# Minibinder design review: pentapeptide repeat-containing protein

The target was a pentapeptide repeat-containing protein from Bacteroidota.

Target sequence: MKANTSDTYFEGRVFTGKDLSEQPLASGEYENCRFTGGNLSESDLSGITFTSCRFEGCDLSMAKLRNTAIRETTFVECKLLGLHFEDCNPFLFGANFTSCDLSMASFFRCKLKGASLINCRLHEVDFTEADLQTVIFKGSDLSGATFDTTNLSGADFSDAIGYIIDPVKNKIAKARFSSDGLAGLLTGFKIVVEG

Starting binder sequence: MKRKVSEDKFRQFRRYLYQAIKAKNEEERQKILENIKELLKDMDKEDLEAVKEEMEDYMEDFREYNPDDPELEEVLEEIKELIEEALRRR

The two are predicted to dock like this:
Amino acid sequence: MKANTSDTYFEGRVFTGKDLSEQPLASGEYENCRFTGGNLSESDLSGITFTSCRFEGCDLSMAKLRNTAIRETTFVECKLLGLHFEDCNPFLFGANFTSCDLSMASFFRCKLKGASLINCRLHEVDFTEADLQTVIFKGSDLSGATFDTTNLSGADFSDAIGYIIDPVKNKIAKARFSSDGLAGLLTGFKIVVEG
Amino acid sequence: MKRKVSEDKFRQFRRYLYQAIKAKNEEERQKILENIKELLKDMDKEDLEAVKEEMEDYMEDFREYNPDDPELEEVLEEIKELIEEALRRR
């Protein structure tokens, strides 16, 4: 009989790092809430719904996201290491990231059409089979990120670095690349790039 | 790359969709459905086809998330029909 935690609803609240260090984040629904400076690393966020929320300066590294709903939610200056976003509830999944560290995270088969991943560290992120149409990667470091069977149509890689993307295995029509990043599209041809 | 105006319309469509799903009564839901109908009138055929594809993706995700919610299914089907009707008028 733990149903009362599923009935918890917060709207328009601000949760600070002190608030989050004193009490675990209650299971339930959070709408239009802000989370600032909190350490939620390794937290069990399973089944929680975040709608139109904003995480600022938070650490959610290695948190559990089983059936976590993330909808119209923004992460700014967050540590999001090793998160498995494919474990989220897929219905209306929508997230934007600015200046976040998402290293080792996975967006396997996630739908992120139109999302922003701006100025992020995306080291070794798995985007296999993701829908990343028109996603903005501006300023992000994609070293070691995996793109396989990924829809990158119209994606913006301006000022992004470190990407290796096989044009045969991925959809890249109308994607934007800087000229100094083009070698990352040719790696599958095993050419030697001098310079 | 899609024009910024089209992206704004898609964003507004998603917001209305969320509102319709969360509507607390039939009167509120009908107001939101009318807003969706008006938004769809401002879209050209290409935008409407993109919204139709998005709606089909949402319905696939709905079946994975909660297949035993007939009230929500009815709301999603109503929105899908509004999109199809708007396409038929093009």

All structures and binding effects described here were computed, and none was measured.

## The binder's periphery and helix 1

Round 1 made the replacement E78K in binder helix 4, where Glu78 had no stable contact with the target. The model suggested that E78K left affinity about where it was. Lys78 found no partner either, so the charge reversal probably lay too far from the target to matter. The starting design remained the parent sequence.

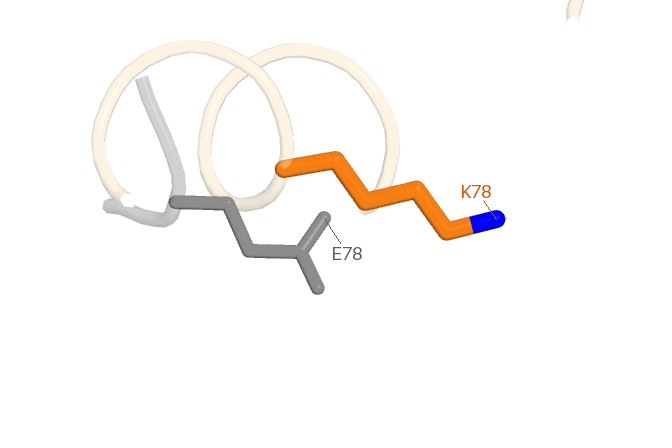
E78K, with no target residue near enough to draw; close-ups show the old side chain in gray, the new one in orange and any target residues in blue. These views use one predicted model apiece and draw its polar contacts as dashes; only those that persist from model to model count as bonds in the text.

Round 2 tried Y18E in helix 1, where the binder's Tyr18 rested against the target's Thr51. The Y18E variant was predicted to bind worse and was dropped. It could not be placed reliably on the target, so its contacts were unknown. Glutamate may have been a poor fit because it removed nonpolar surface and brought negative charge near the target's Glu31 and Glu72.

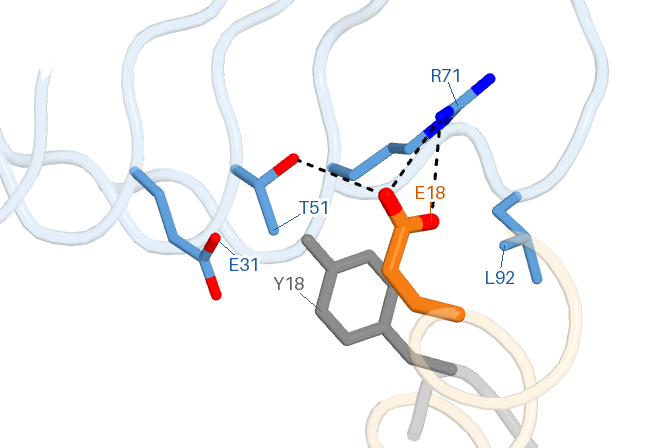
Y18E with the target's Glu31, Thr51, Arg71 and Leu92.

Round 3 introduced D44T at a binder loop residue with no lasting target contact. The prediction put this variant on par with the parent sequence, which was retained. Thr44 also stayed clear of the target. A salt bridge from binder Lys22 to target Glu31 disappeared, suggesting that this pair was not essential.

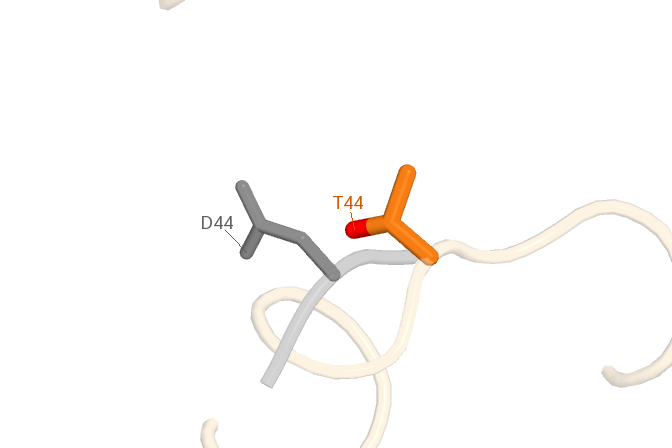
D44T, with no target residue close enough to show.

Round 4 tested R15W in helix 1, where the binder's Arg15 formed a salt bridge with the target's Glu72. Once R15W was made, the modelled grip was looser than that of the parent sequence, and the replacement was discarded. No dependable binding arrangement emerged. A rigid, uncharged indole plausibly suited this acidic spot less well than a flexible cation.

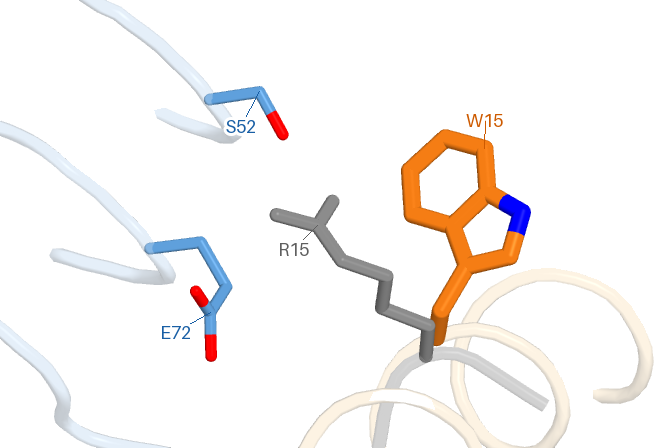
R15W beside the target's Ser52 and Glu72.

## Around the target's Phe91

Round 5 made L72Q in helix 4, where the binder's Leu72 only grazed the target's Phe91. Given L72Q, the variant was expected to roughly equal the parent sequence in binding, and it was not adopted. Gln72 made no persistent contact, which implied that the leucine's light touch had contributed little.

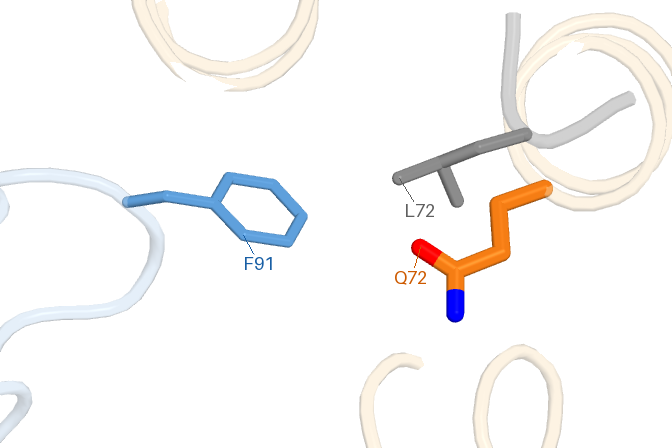
L72Q near the target's Phe91.

Round 6 tried L76K one turn along the same helix, where the binder's Leu76 lay against the target's Phe91. The model suggested that L76K lowered affinity, and it was set aside. The variant's position on the target was uncertain. Lysine probably put a charge where the aromatic ring needed hydrophobic cover, and it may also have disturbed the binder's own core.

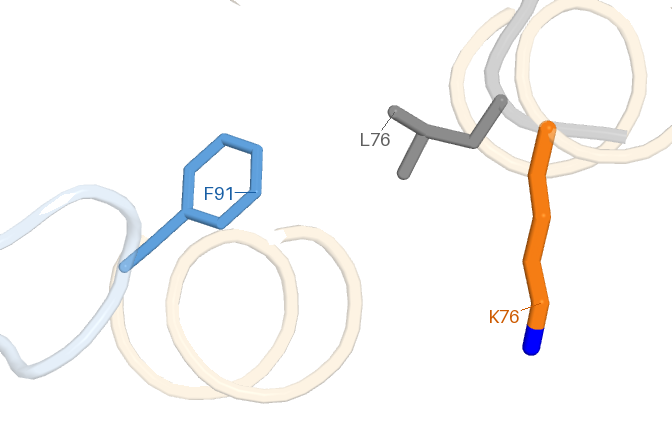
L76K, overlaid on the earlier design's pose, with the target's Phe91.

Round 7 returned to the binder's Leu72, at the fringe of target Phe91, with L72A. The L72A variant was predicted to bind about as well as the parent sequence, which stayed in place. Ala72 had no consistent target contact. With both a polar and a small side chain tolerated, this position appeared to offer little to the interface.

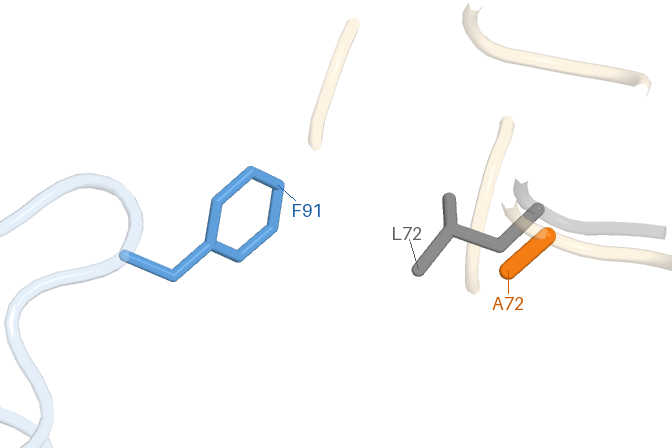
L72A near the target's Phe91.

Round 8 introduced D61F in helix 3. The binder's Asp61 sat against the target's Pro90 and Phe91 and formed a salt bridge with its Lys111. The computed result was a likely looser binder, so aspartate was kept. The model settled on no trustworthy complex. Phenylalanine could not pair with the lysine, and its bulk may also have crowded the target loop.

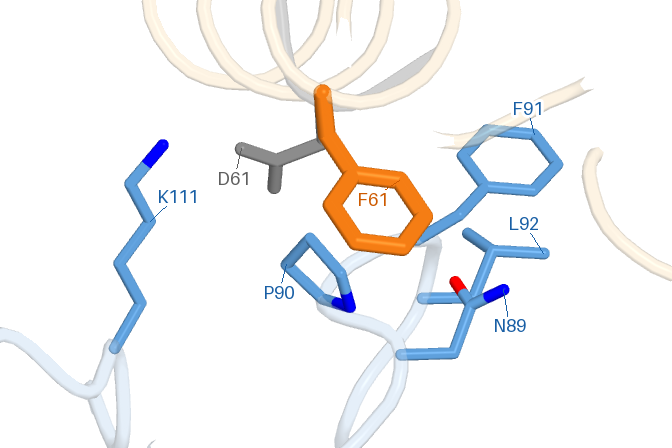
D61F, overlaid on the earlier design's pose, with the target's Asn89, Pro90, Phe91, Leu92 and Lys111.

Round 9 tested I21M in helix 1, where the binder's Ile21 leaned on the target's Phe91. With I21M in place, the binder was predicted to hold the target more loosely, and the replacement was rejected. Its contacts could not be established with confidence. Both residues are hydrophobic, so shape was the likelier cause, with a long, flexible methionine fitting less well than a compact, β-branched side chain.

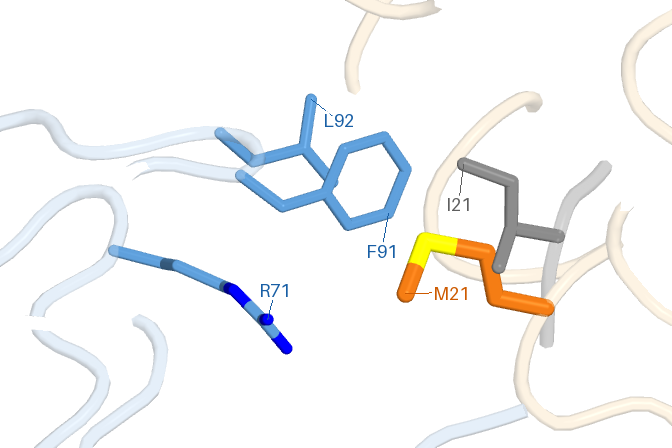
I21M with the target's Arg71, Phe91 and Leu92.

## Along the target's loop from Asn89 to Phe93

Round 10 made Y58S in helix 3, where the binder's Tyr58 pressed against the target's Leu92. Given Y58S, the variant was expected to surpass the parent sequence in binding, and it took over that role. Ser58 merely brushed target Phe91 and Leu92. Elsewhere, binder Arg14 gained a hydrogen bond to the backbone of target Phe93, and binder Ile21 came against target Leu92, while binder Arg15 lost its salt bridge to target Glu72. Removing the large ring may have let helix 1 settle more favorably against the loop.

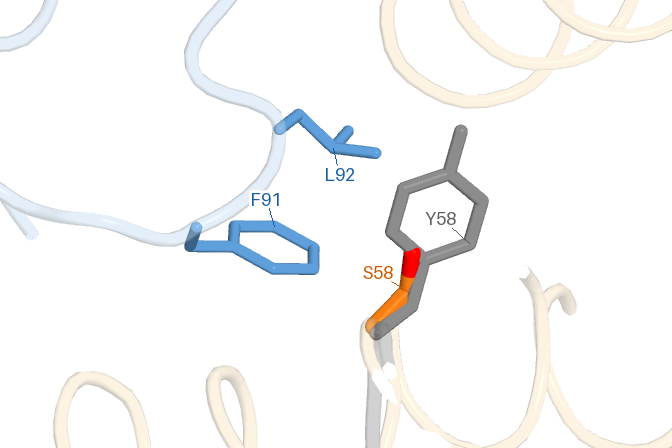
Y58S with the target's Phe91 and Leu92.

Round 11 tried N66E in the loop after helix 3, where the binder's Asn66 made only glancing contact with the target's Phe91. The model suggested that N66E raised affinity by a large margin, and it joined Y58S in the parent sequence. Glu66 formed a salt bridge with target Arg71, hydrogen-bonded to target Asn89 and lay against Phe91. The extra methylene and the negative charge probably let one side chain both cover the ring and reach its polar neighbors. Farther away, binder Arg3 met target Lys174 and approached the like-charged Arg176, with unclear effect.

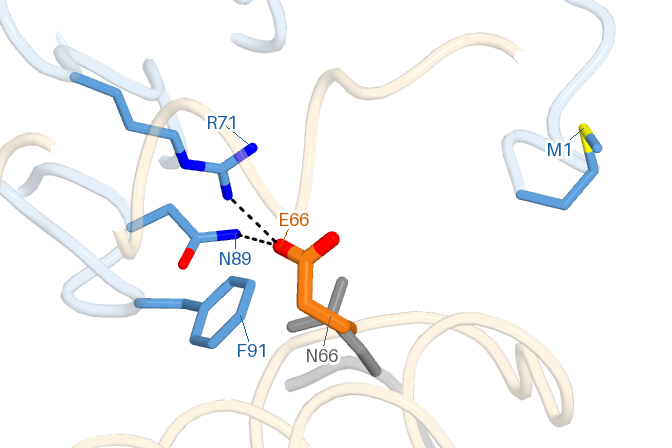
N66E with the target's Met1, Arg71, Asn89 and Phe91.

Round 12 introduced I21V, with the binder's Ile21 now resting on the target's Leu92. The I21V variant was predicted to bind about as well, and it was not carried forward. Val21 kept the Leu92 contact, although binder Tyr18 lost a hydrogen bond to that residue's backbone. Set beside the methionine result, this suggested that a compact, branched shape mattered more than isoleucine's extra carbon.

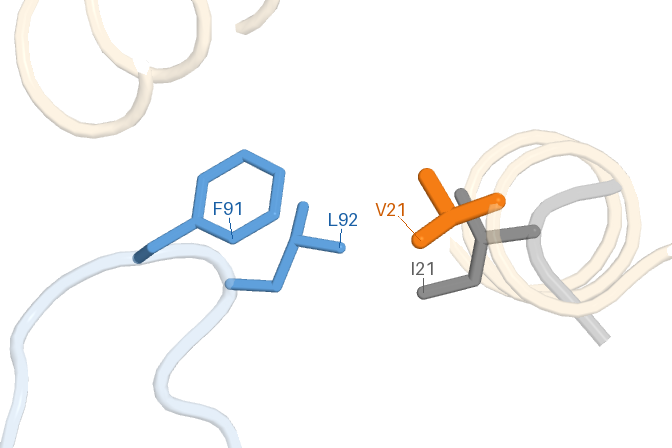
I21V with the target's Phe91 and Leu92.

Round 13 tested D61A at the binder aspartate that still touched target Pro90 and Phe91 and paired with target Lys111. The calculation pointed to weaker binding than for the parent sequence, so Asp61 stayed. Ala61 preserved the contacts with Pro90 and Phe91 but lacked the salt bridge. Since both a small and a large nonpolar residue had fared worse here, the missing carboxylate was the simplest shared explanation.

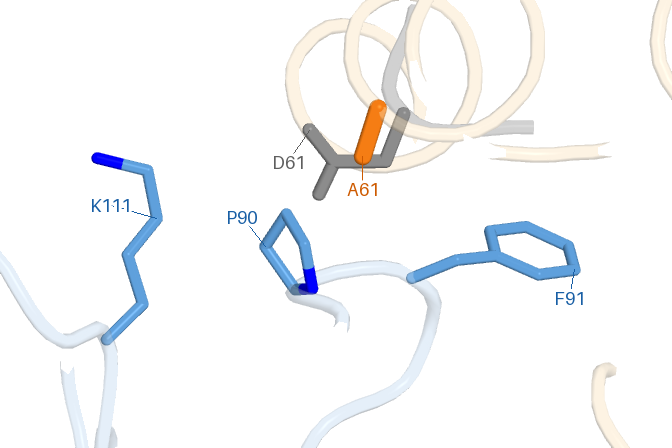
D61A with the target's Pro90, Phe91 and Lys111.

## Helices 1 and 2

Round 14 made E7S near the start of helix 1, where the binder's Glu7 lay against the target's Thr134. After E7S, the modelled grip was about as tight as before, and the parent sequence was unchanged. Ser7 only skimmed Thr134, so close contact at this edge seemed to add little.

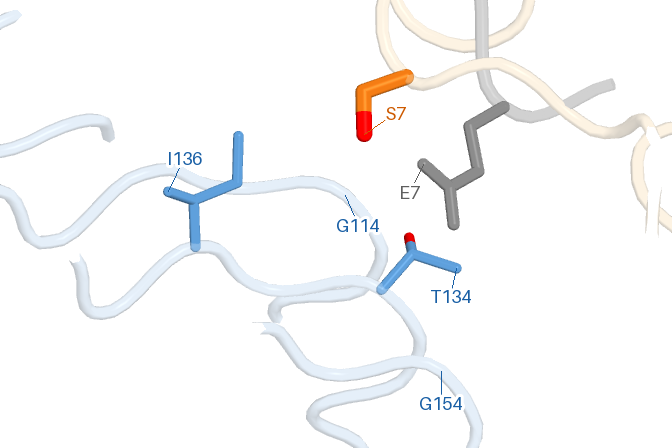
E7S with the target's Gly114, Thr134, Ile136 and Gly154.

Round 15 tried Y18I. By then the binder's Tyr18 sat against the target's Arg71, Glu72 and Leu92 and hydrogen-bonded to the Leu92 backbone. Given Y18I, the variant was expected to bind more tightly, and it became the parent sequence. Ile18 only lightly touched target Thr51, Arg71, Glu72 and Leu92, while binder Arg14 gained a hydrogen bond to the Leu92 backbone. A smaller hydrophobic residue may have freed that backbone for the arginine without adding the charge that glutamate had brought in an earlier background. Its own sparse contacts did not explain the gain.

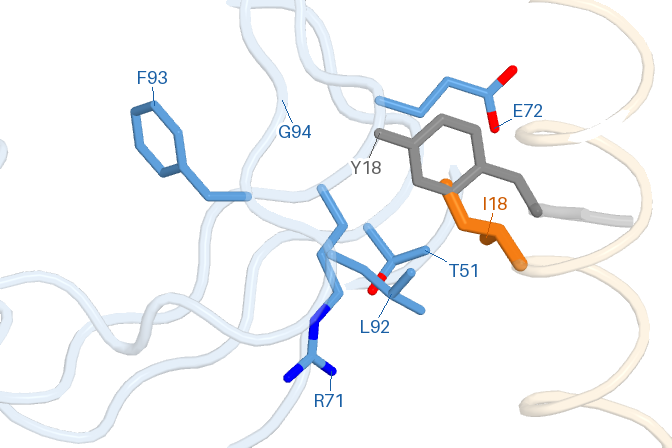
Y18I with the target's Thr51, Arg71, Glu72, Leu92, Phe93 and Gly94.

Round 16 repeated I21V alongside the new Ile18, with binder Ile21 still against target Leu92. The model suggested that affinity again stayed about level, and isoleucine was retained. Val21 contacted both target Phe91 and Leu92, binder Ile18 settled onto Leu92, and binder Lys22 hydrogen-bonded to target Ser52. These added contacts brought no clear predicted benefit, consistent with either branched residue serving the site.

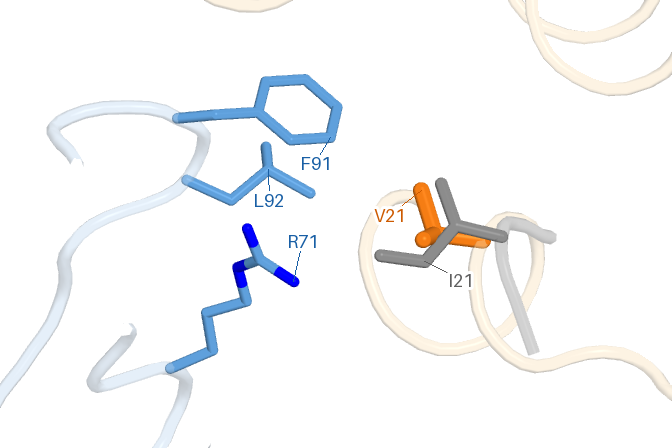
I21V with the target's Arg71, Phe91 and Leu92.

Round 17 introduced K37R in helix 2, where the binder's Lys37 had no regular contact with the target. The K37R variant was predicted to bind about as well as the parent sequence and was not kept. Arg37 likewise stayed off the interface, as might be expected of so conservative a swap. Binder Arg3 came against target Arg176, with no evident consequence.

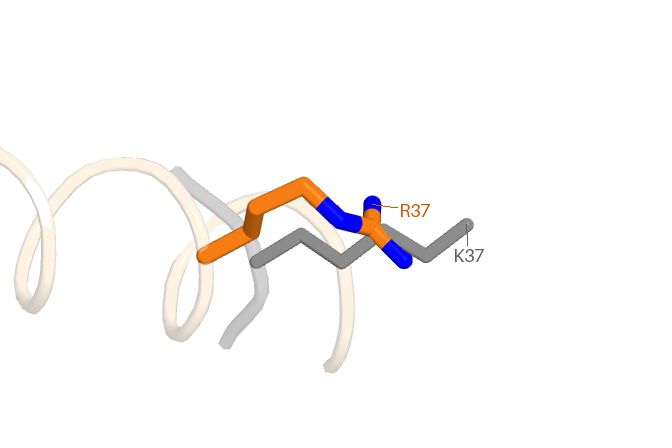
K37R, with no target residue within drawing range.

## The resulting interface

The best design carried Y18I, Y58S and N66E. It was predicted to bind far better than the starting design, and its interface was modelled with confidence.

Final binder sequence: MKRKVSEDKFRQFRRYLIQAIKAKNEEERQKILENIKELLKDMDKEDLEAVKEEMEDSMEDFREYEPDDPELEEVLEEIKELIEEALRRR

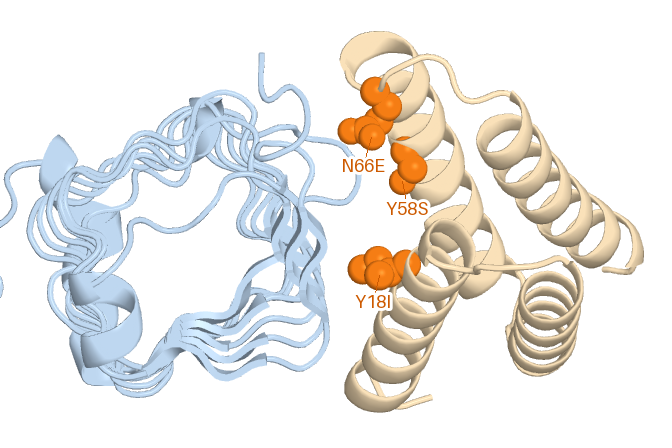
The whole final complex, with the target in pale blue, the binder in pale orange and the side chains that differ from the start as orange spheres.

The predictions favored hydrophobic cover for the target's Phe91 and Leu92. Binder Phe62 and Leu76 covered Phe91, Leu17 and Ile21 covered Leu92, and Tyr65 lay against the neighboring Pro90, although positions 17, 62 and 65 were never varied. Around this patch, the predictions favored acidic side chains: binder Asp61 for target Lys111, and binder Glu66, the largest gain, for target Arg71 and Asn89. They also favored a small residue at binder position 58 and isoleucine at 18, both of which coincided with binder Arg14 reaching the backbone of target Leu92 and Phe93. Position 21 accepted isoleucine or valine.

The replacements to avoid, by these predictions, were tryptophan at binder position 15, glutamate at 18, methionine at 21, loss of the acid at 61 and lysine at 76. Those tried at binder positions 7, 37, 44, 72 and 78 made little computed difference.